A binder to this site on an MGMT family protein from Acidimicrobiales has to satisfy several kinds of chemistry within a small area. A helix mixes charged side chains with small nonpolar ones, while the neighboring loops present hydroxyl groups, hydrophobic patches and exposed backbone. Any polar group the binder covers loses its water and needs a partner in return.

The target sequence is MAAVISRSGVVSPLSNAADLVFHRLLVSANSDPTASITHVLMALSEGEVVSYGDIAADAGWPRHARLVARILAEGVPGCAWWRVVTATGRLVPGAEIRQSKLLVAEGVTVVHARVVDAPHGRFHRQRP

The starting binder, a miniprotein of 78 residues, is DEEEEAIEDLFADEDEEAVMDLFAGIFILANGGEIDPETARRYLRRLERAIRRAGGRNPRLLARLQRYYSIISRRINS

All structures and binding effects described here are computed, not measured.

The binder lays its second helix across the site, flanked by contacts from its other three helices and two loops. Each mutant is made from the current lead, the best design so far, and compared with it. Substitutions always refer to the binder.

The Glu17→Pro mutant shows reduced predicted binding. In the binder's second helix, Glu17 rests against the target's Thr86 and forms a salt bridge with its Arg90. Proline only grazes Arg90, and a new contact between binder Ile35 and target Ala95 does not make up the difference. The missing charge is a likely cause, although proline may also disturb the helix.

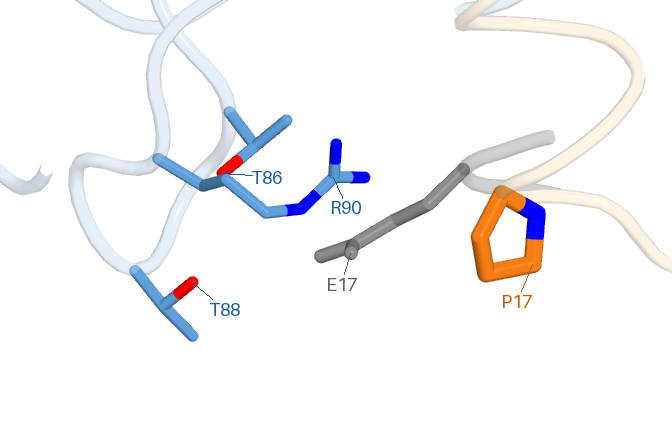
Glu17→Pro beside target Thr86, Thr88 and Arg90, with the old side chain in gray, the new one in orange and target residues in blue. Here and below, any dashes link polar atoms that lie close in one sampled model; some don't hold up in repeat predictions, and the text doesn't count them.

With Met20→Glu, the modelled grip on the target is tighter. Methionine, one turn further along the same helix, lies against the target's Tyr52, Ala65, Arg66 and Ala69. Glutamate keeps only the Tyr52 contact, but binder Glu17 gains hydrogen bonds to target Thr86 and Thr88. An acid plausibly suits this arginine-rich surroundings, and giving up the methionine contacts may let Glu17 settle more favorably. This mutant becomes the current lead.

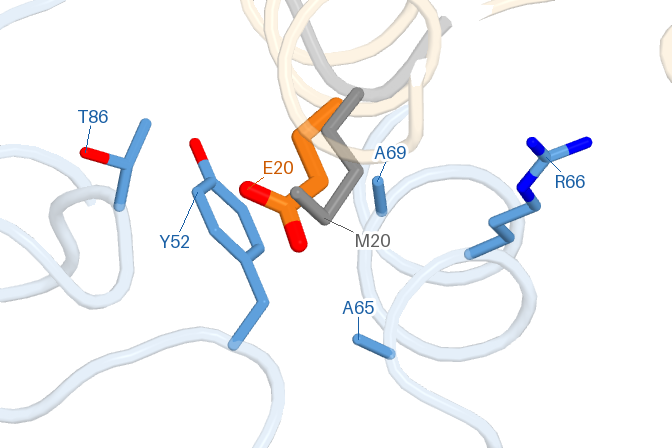
Met20→Glu among target Tyr52, Ala65, Arg66, Ala69 and Thr86.

Predicted affinity after Glu16→Met turns out much lower. In the current lead, Glu16, early in the second helix, forms a salt bridge with target Arg66. Methionine still lies against that arginine but cannot pair with its charge. Added packing of binder Glu20 on target Ala69 and binder Arg64 on target Glu74 does not compensate, which suggests that the ion pair matters more than mere contact.

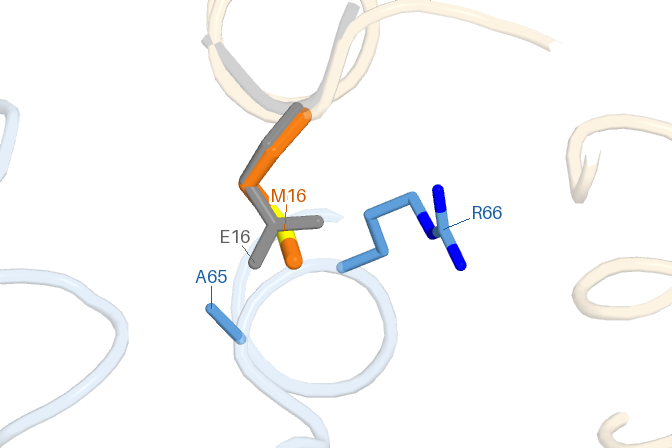
Glu16→Met beside target Ala65 and Arg66.

The Glu34→Asp mutant roughly matches the current lead in the predictions. This loop residue only brushes the target's Gly94 and Ala95, with either side chain. Shortening a peripheral acid by one methylene preserves its charge and apparently changes little else. The lead keeps Glu34.

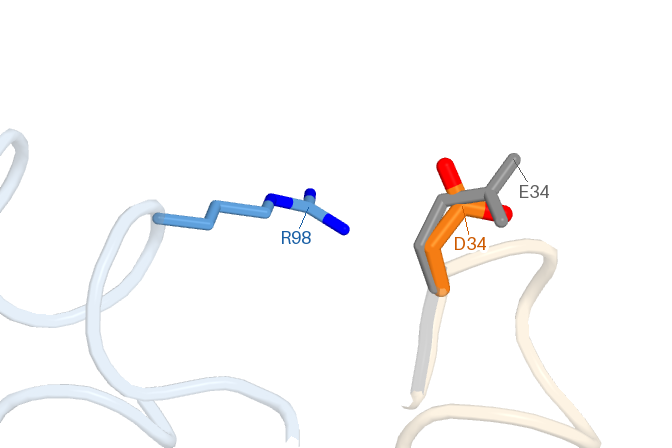
Glu34→Asp with target Arg98.

For Ile26→Trp, the computed verdict is a large loss. Ile26, in the second helix, sits against target Ala73. With tryptophan there, the binder has no reliable modelled placement, so its new contacts cannot be described. A reasonable inference is that the indole ring is too large for a space that isoleucine fits.

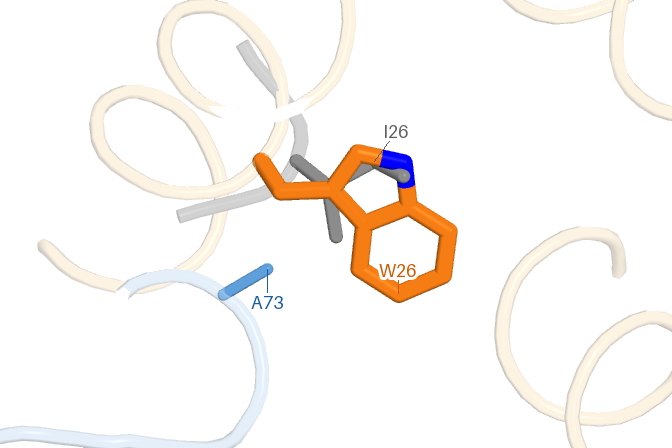
Ile26→Trp near target Ala73, with the mutant superimposed on the earlier design's pose.

The Tyr43→Arg mutant shows greatly reduced predicted binding. From the third helix, Tyr43 donates a hydrogen bond to the backbone of target Pro93. The arginine mutant again yields no trustworthy arrangement of the complex. Arginine can donate hydrogen bonds too, but it is flexible and charged, and may be a poor replacement for a hydroxyl held in position by a rigid ring.

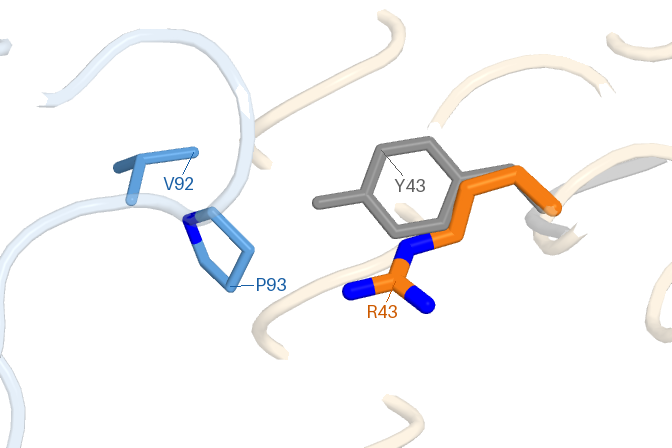
Tyr43→Arg near target Val92 and Pro93, with the mutant superimposed on the earlier design's pose.

With Ala24→Gly, the modelled grip is about as tight as before. The alanine methyl in the second helix touches target Val92, whereas glycine makes only glancing contact with Val92 and Tyr52. Elsewhere, binder Phe27 reaches target Leu41, binder Asn31 hydrogen-bonds to the backbone of target Val76, and binder Ile35 meets target Ala95. These gains may offset the missing methyl. Ala24 is retained.

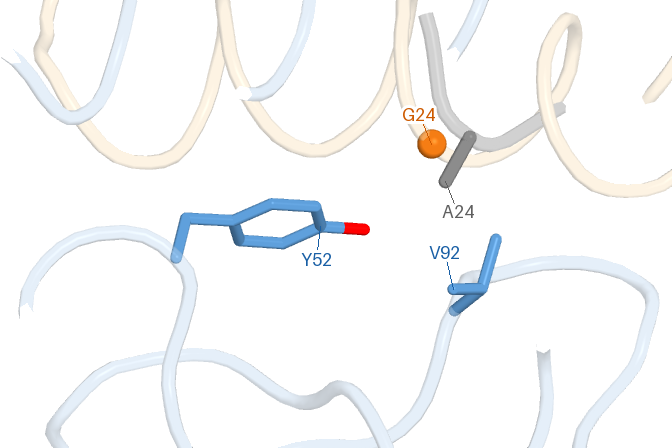
Ala24→Gly beside target Tyr52 and Val92.

Predicted affinity after Arg67→Met is essentially unchanged. Arg67, in the fourth helix, forms a salt bridge with target Glu74, while methionine makes no persistent contact with the target. The binder's Arg64 and Tyr68 also engage Glu74, which may make this bridge dispensable. Salt bridges evidently differ in value, even within one interface. The lead keeps Arg67.

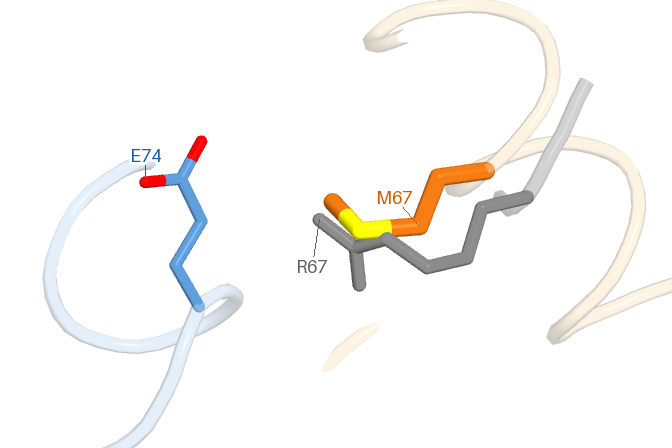
Arg67→Met beside target Glu74.

The Ile28→Leu mutant underperforms the current lead in the predictions. Isoleucine, in the second helix, touches both Trp81 and Val92 of the target, while leucine reaches only Trp81. Binder Tyr43 also loses its hydrogen bond to the target's Pro93 backbone, although binder Glu16 gains packing against target Arg66. Since the two side chains are isomers, the position of the branch probably decides the fit.

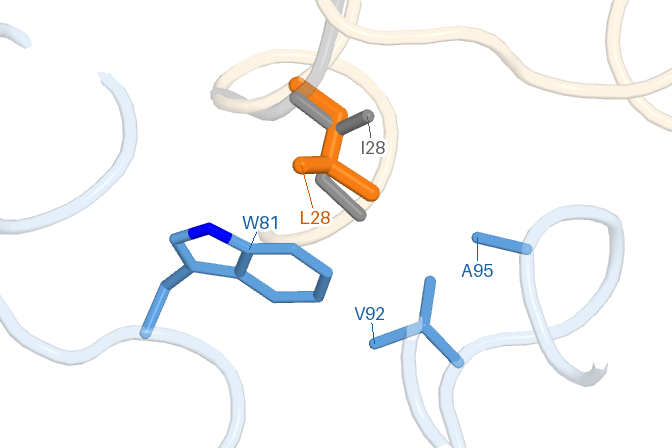
Ile28→Leu beside target Trp81, Val92 and Ala95.

For Phe27→Tyr, the computed verdict is a gain. Phe27, in the second helix, nestles against the target's Leu72, Cys79 and Trp81. Tyrosine keeps all three contacts, adds Ala73 and Val76, and forms a hydrogen bond to the Val76 backbone. The likely advantage is that the ring preserves the hydrophobic fit while its hydroxyl finds a polar partner at the edge of the patch. This mutant, carrying Met20→Glu + Phe27→Tyr, becomes the current lead.

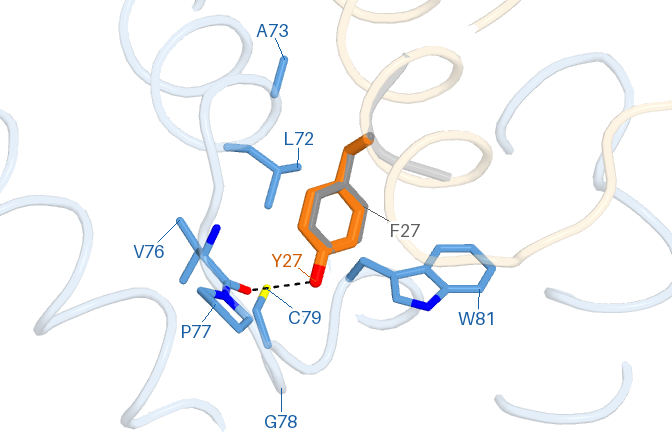
Phe27→Tyr among target Leu72, Ala73, Val76, Pro77, Gly78, Cys79 and Trp81.

The Tyr68→His mutant shows sharply reduced predicted binding. Tyr68, in the fourth helix, both leans on target Glu74 and hydrogen-bonds to it. Histidine does neither and touches Ala73 instead, probably because it is too short to reach the carboxylate. A salt bridge that binder Glu8 makes with target Arg70 in the current lead also disappears, so the damage may extend beyond the substituted position.

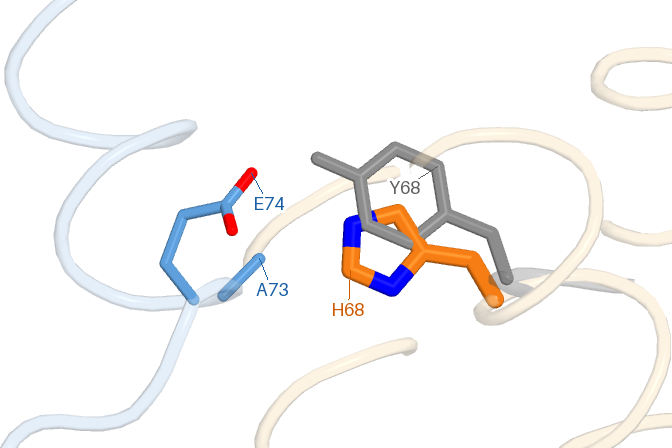
Tyr68→His beside target Ala73 and Glu74.

With Glu20→Lys, the modelled grip is far looser. Where glutamate touches only target Tyr52, lysine also covers Ala65, Arg66 and Ala69, much as methionine does. Binder Glu17 loses its hydrogen bonds to target Thr86 and Thr88. Lysine also puts a positive charge beside Arg66, and the resulting repulsion may explain why broader contact brings no benefit.

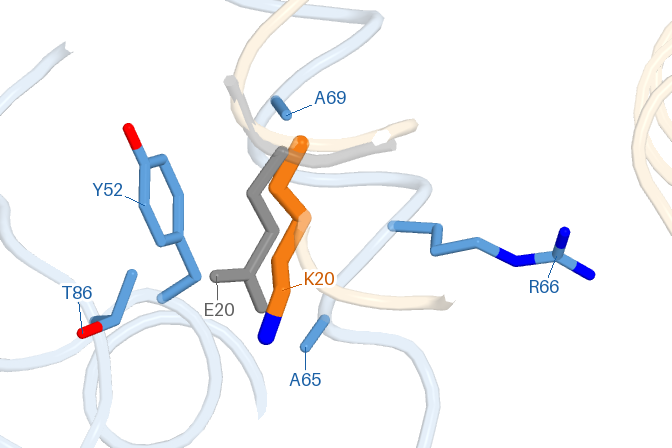
Glu20→Lys among target Tyr52, Ala65, Arg66, Ala69 and Thr86.

Predicted affinity after Phe11→Tyr turns out lower. This first-helix residue hydrogen-bonds to target Arg66 through its backbone, and tyrosine does the same. Binder Glu4 gains packing on target Arg70, but binder Glu8 loses its bridge to that arginine and binder Tyr27 loses its packing on target Val76. The local contacts do not explain these shifts. Unlike the hydroxyl at position 27, this one finds no partner on the target.

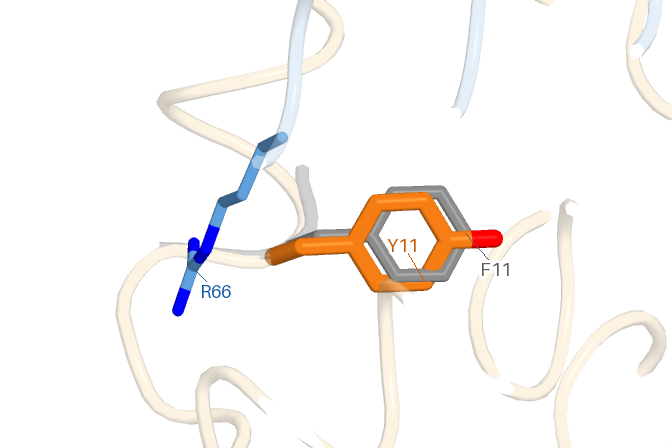
Phe11→Tyr beside target Arg66.

The Glu17→His mutant falls far behind the current lead in the predictions. Glu17 now hydrogen-bonds to the target's Thr86 and Thr88 and pairs with Arg90, whereas histidine merely rests on Thr86. In the binder's first helix, Ile7 and Glu8 lose their contacts with target Arg70, and Phe11 loses its backbone bond to target Arg66, though Glu8 now touches Arg66. The carboxylate appears to help position the whole binder.

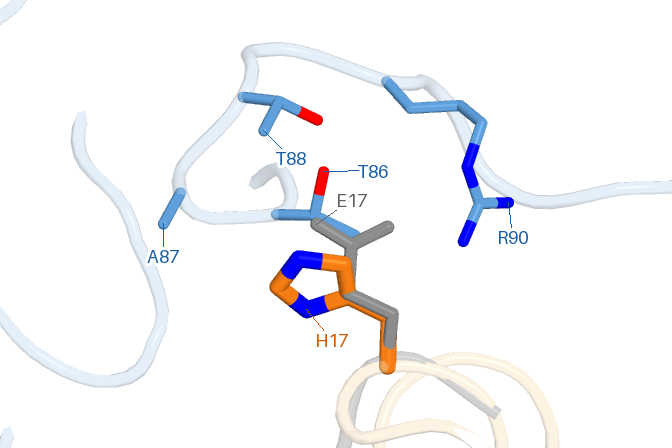
Glu17→His beside target Thr86, Ala87, Thr88 and Arg90.

For Glu20→Gln, the computed verdict is a loss. Glutamine has nearly the shape of glutamate and touches the same target residue, Tyr52, so the contacts alone do not account for the result. The main chemical difference is the missing negative charge. This suggests that Glu20 benefits from the positive surroundings even without a direct salt bridge.

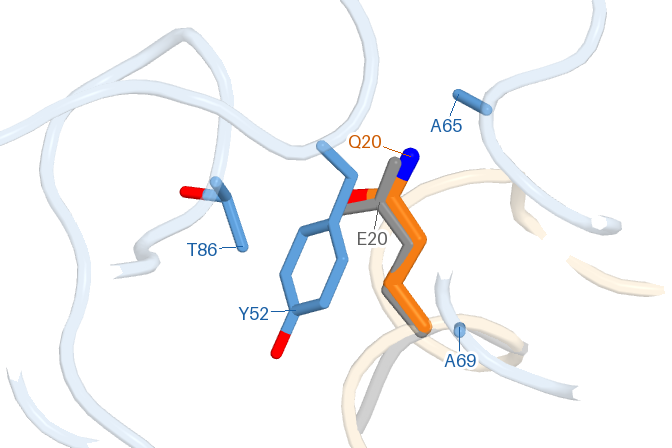
Glu20→Gln among target Tyr52, Ala65, Ala69 and Thr86.

The Glu17→Asn mutant shows much weaker predicted binding. Asparagine stays against target Thr86 but forms neither the threonine hydrogen bonds nor the Arg90 bridge. The salt bridges from binder Glu8, Glu16 and Arg67 to target Arg70, Arg66 and Glu74, respectively, also vanish, while binder Glu20 picks up target Ala69. As with proline and histidine, a side chain lacking glutamate's reach and charge seems unable to do its job.

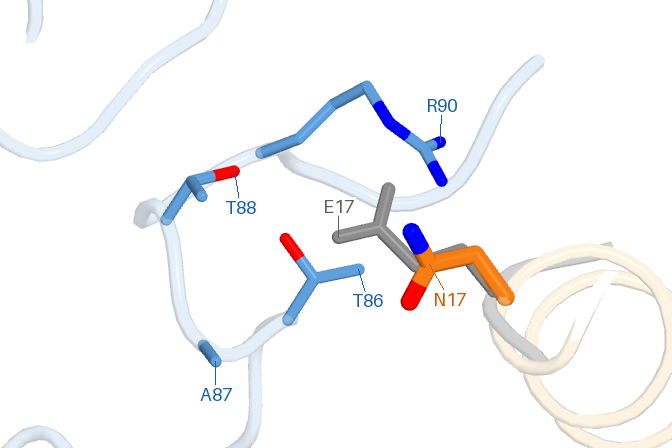
Glu17→Asn beside target Thr86, Ala87, Thr88 and Arg90.

With Glu20→Tyr, the modelled grip is looser. The ring extends the contact from target Tyr52 to Ala65 and Arg66, and binder Glu17 again loses its bonds to target Thr86 and Thr88. Methionine, lysine and tyrosine all spread onto Ala65 and Arg66, and all go with the absence of those bonds. Together with glutamine, they suggest that this position needs a negative charge and should leave the Glu17 network undisturbed.

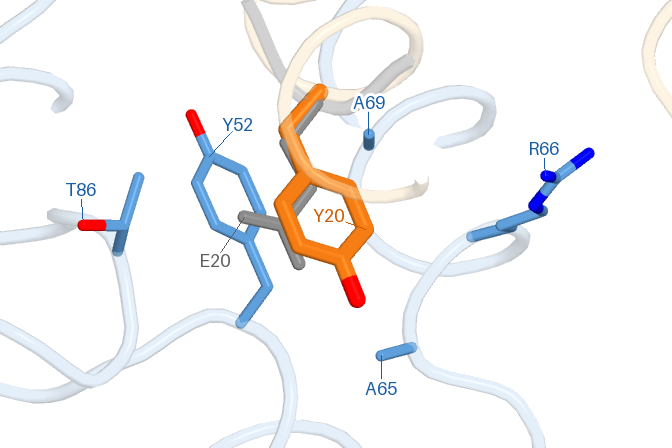
Glu20→Tyr among target Tyr52, Ala65, Arg66, Ala69 and Thr86.

The best design overall is Met20→Glu + Phe27→Tyr. It is predicted to bind far better than the starting design, and its interface is modelled with confidence.

Its sequence is DEEEEAIEDLFADEDEEAVEDLFAGIYILANGGEIDPETARRYLRRLERAIRRAGGRNPRLLARLQRYYSIISRRINS

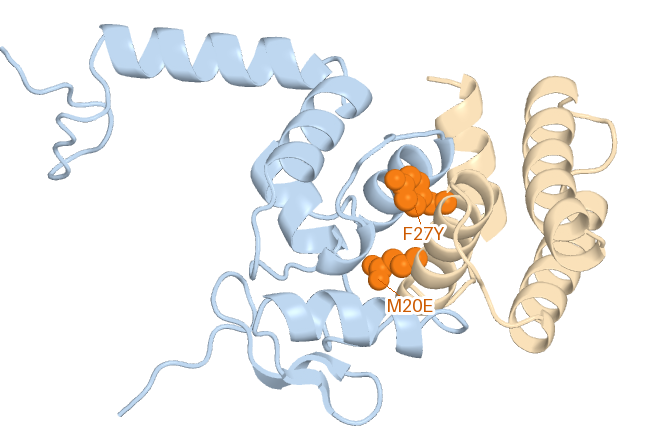
The final complex, with the target in pale blue, the binder in pale orange and the side chains that differ from the start as orange spheres.

For this target, the predictions favor a binder whose second helix begins with an acidic face and continues with a closely fitted hydrophobic one. Glu16 pairs with target Arg66, Glu17 joins target Thr86, Thr88 and Arg90, and Glu20 holds a negative charge beside target Tyr52. Further along, isoleucine suits position 26 against target Ala73 and position 28 against target Trp81 and Val92.

Tyrosine is favored where its hydroxyl has a partner: at binder position 27 for the target's Val76 backbone, at 43 for the Pro93 backbone and at 68 for Glu74. Phenylalanine is preferred at 11. Positions 24, 34 and 67 tolerate the substitutions tried. Binder Glu4, Glu8, Asp21 and Phe23 also contact the target in the model, but their importance is untested.

The predictions argue against removing the acids at binder positions 16, 17 and 20, placing a positive charge at 20 or 43, enlarging 26 to tryptophan, moving the branch at 28 or shortening 68. They reward well-placed charges, hydrogen bonds and shapes more consistently than added contact.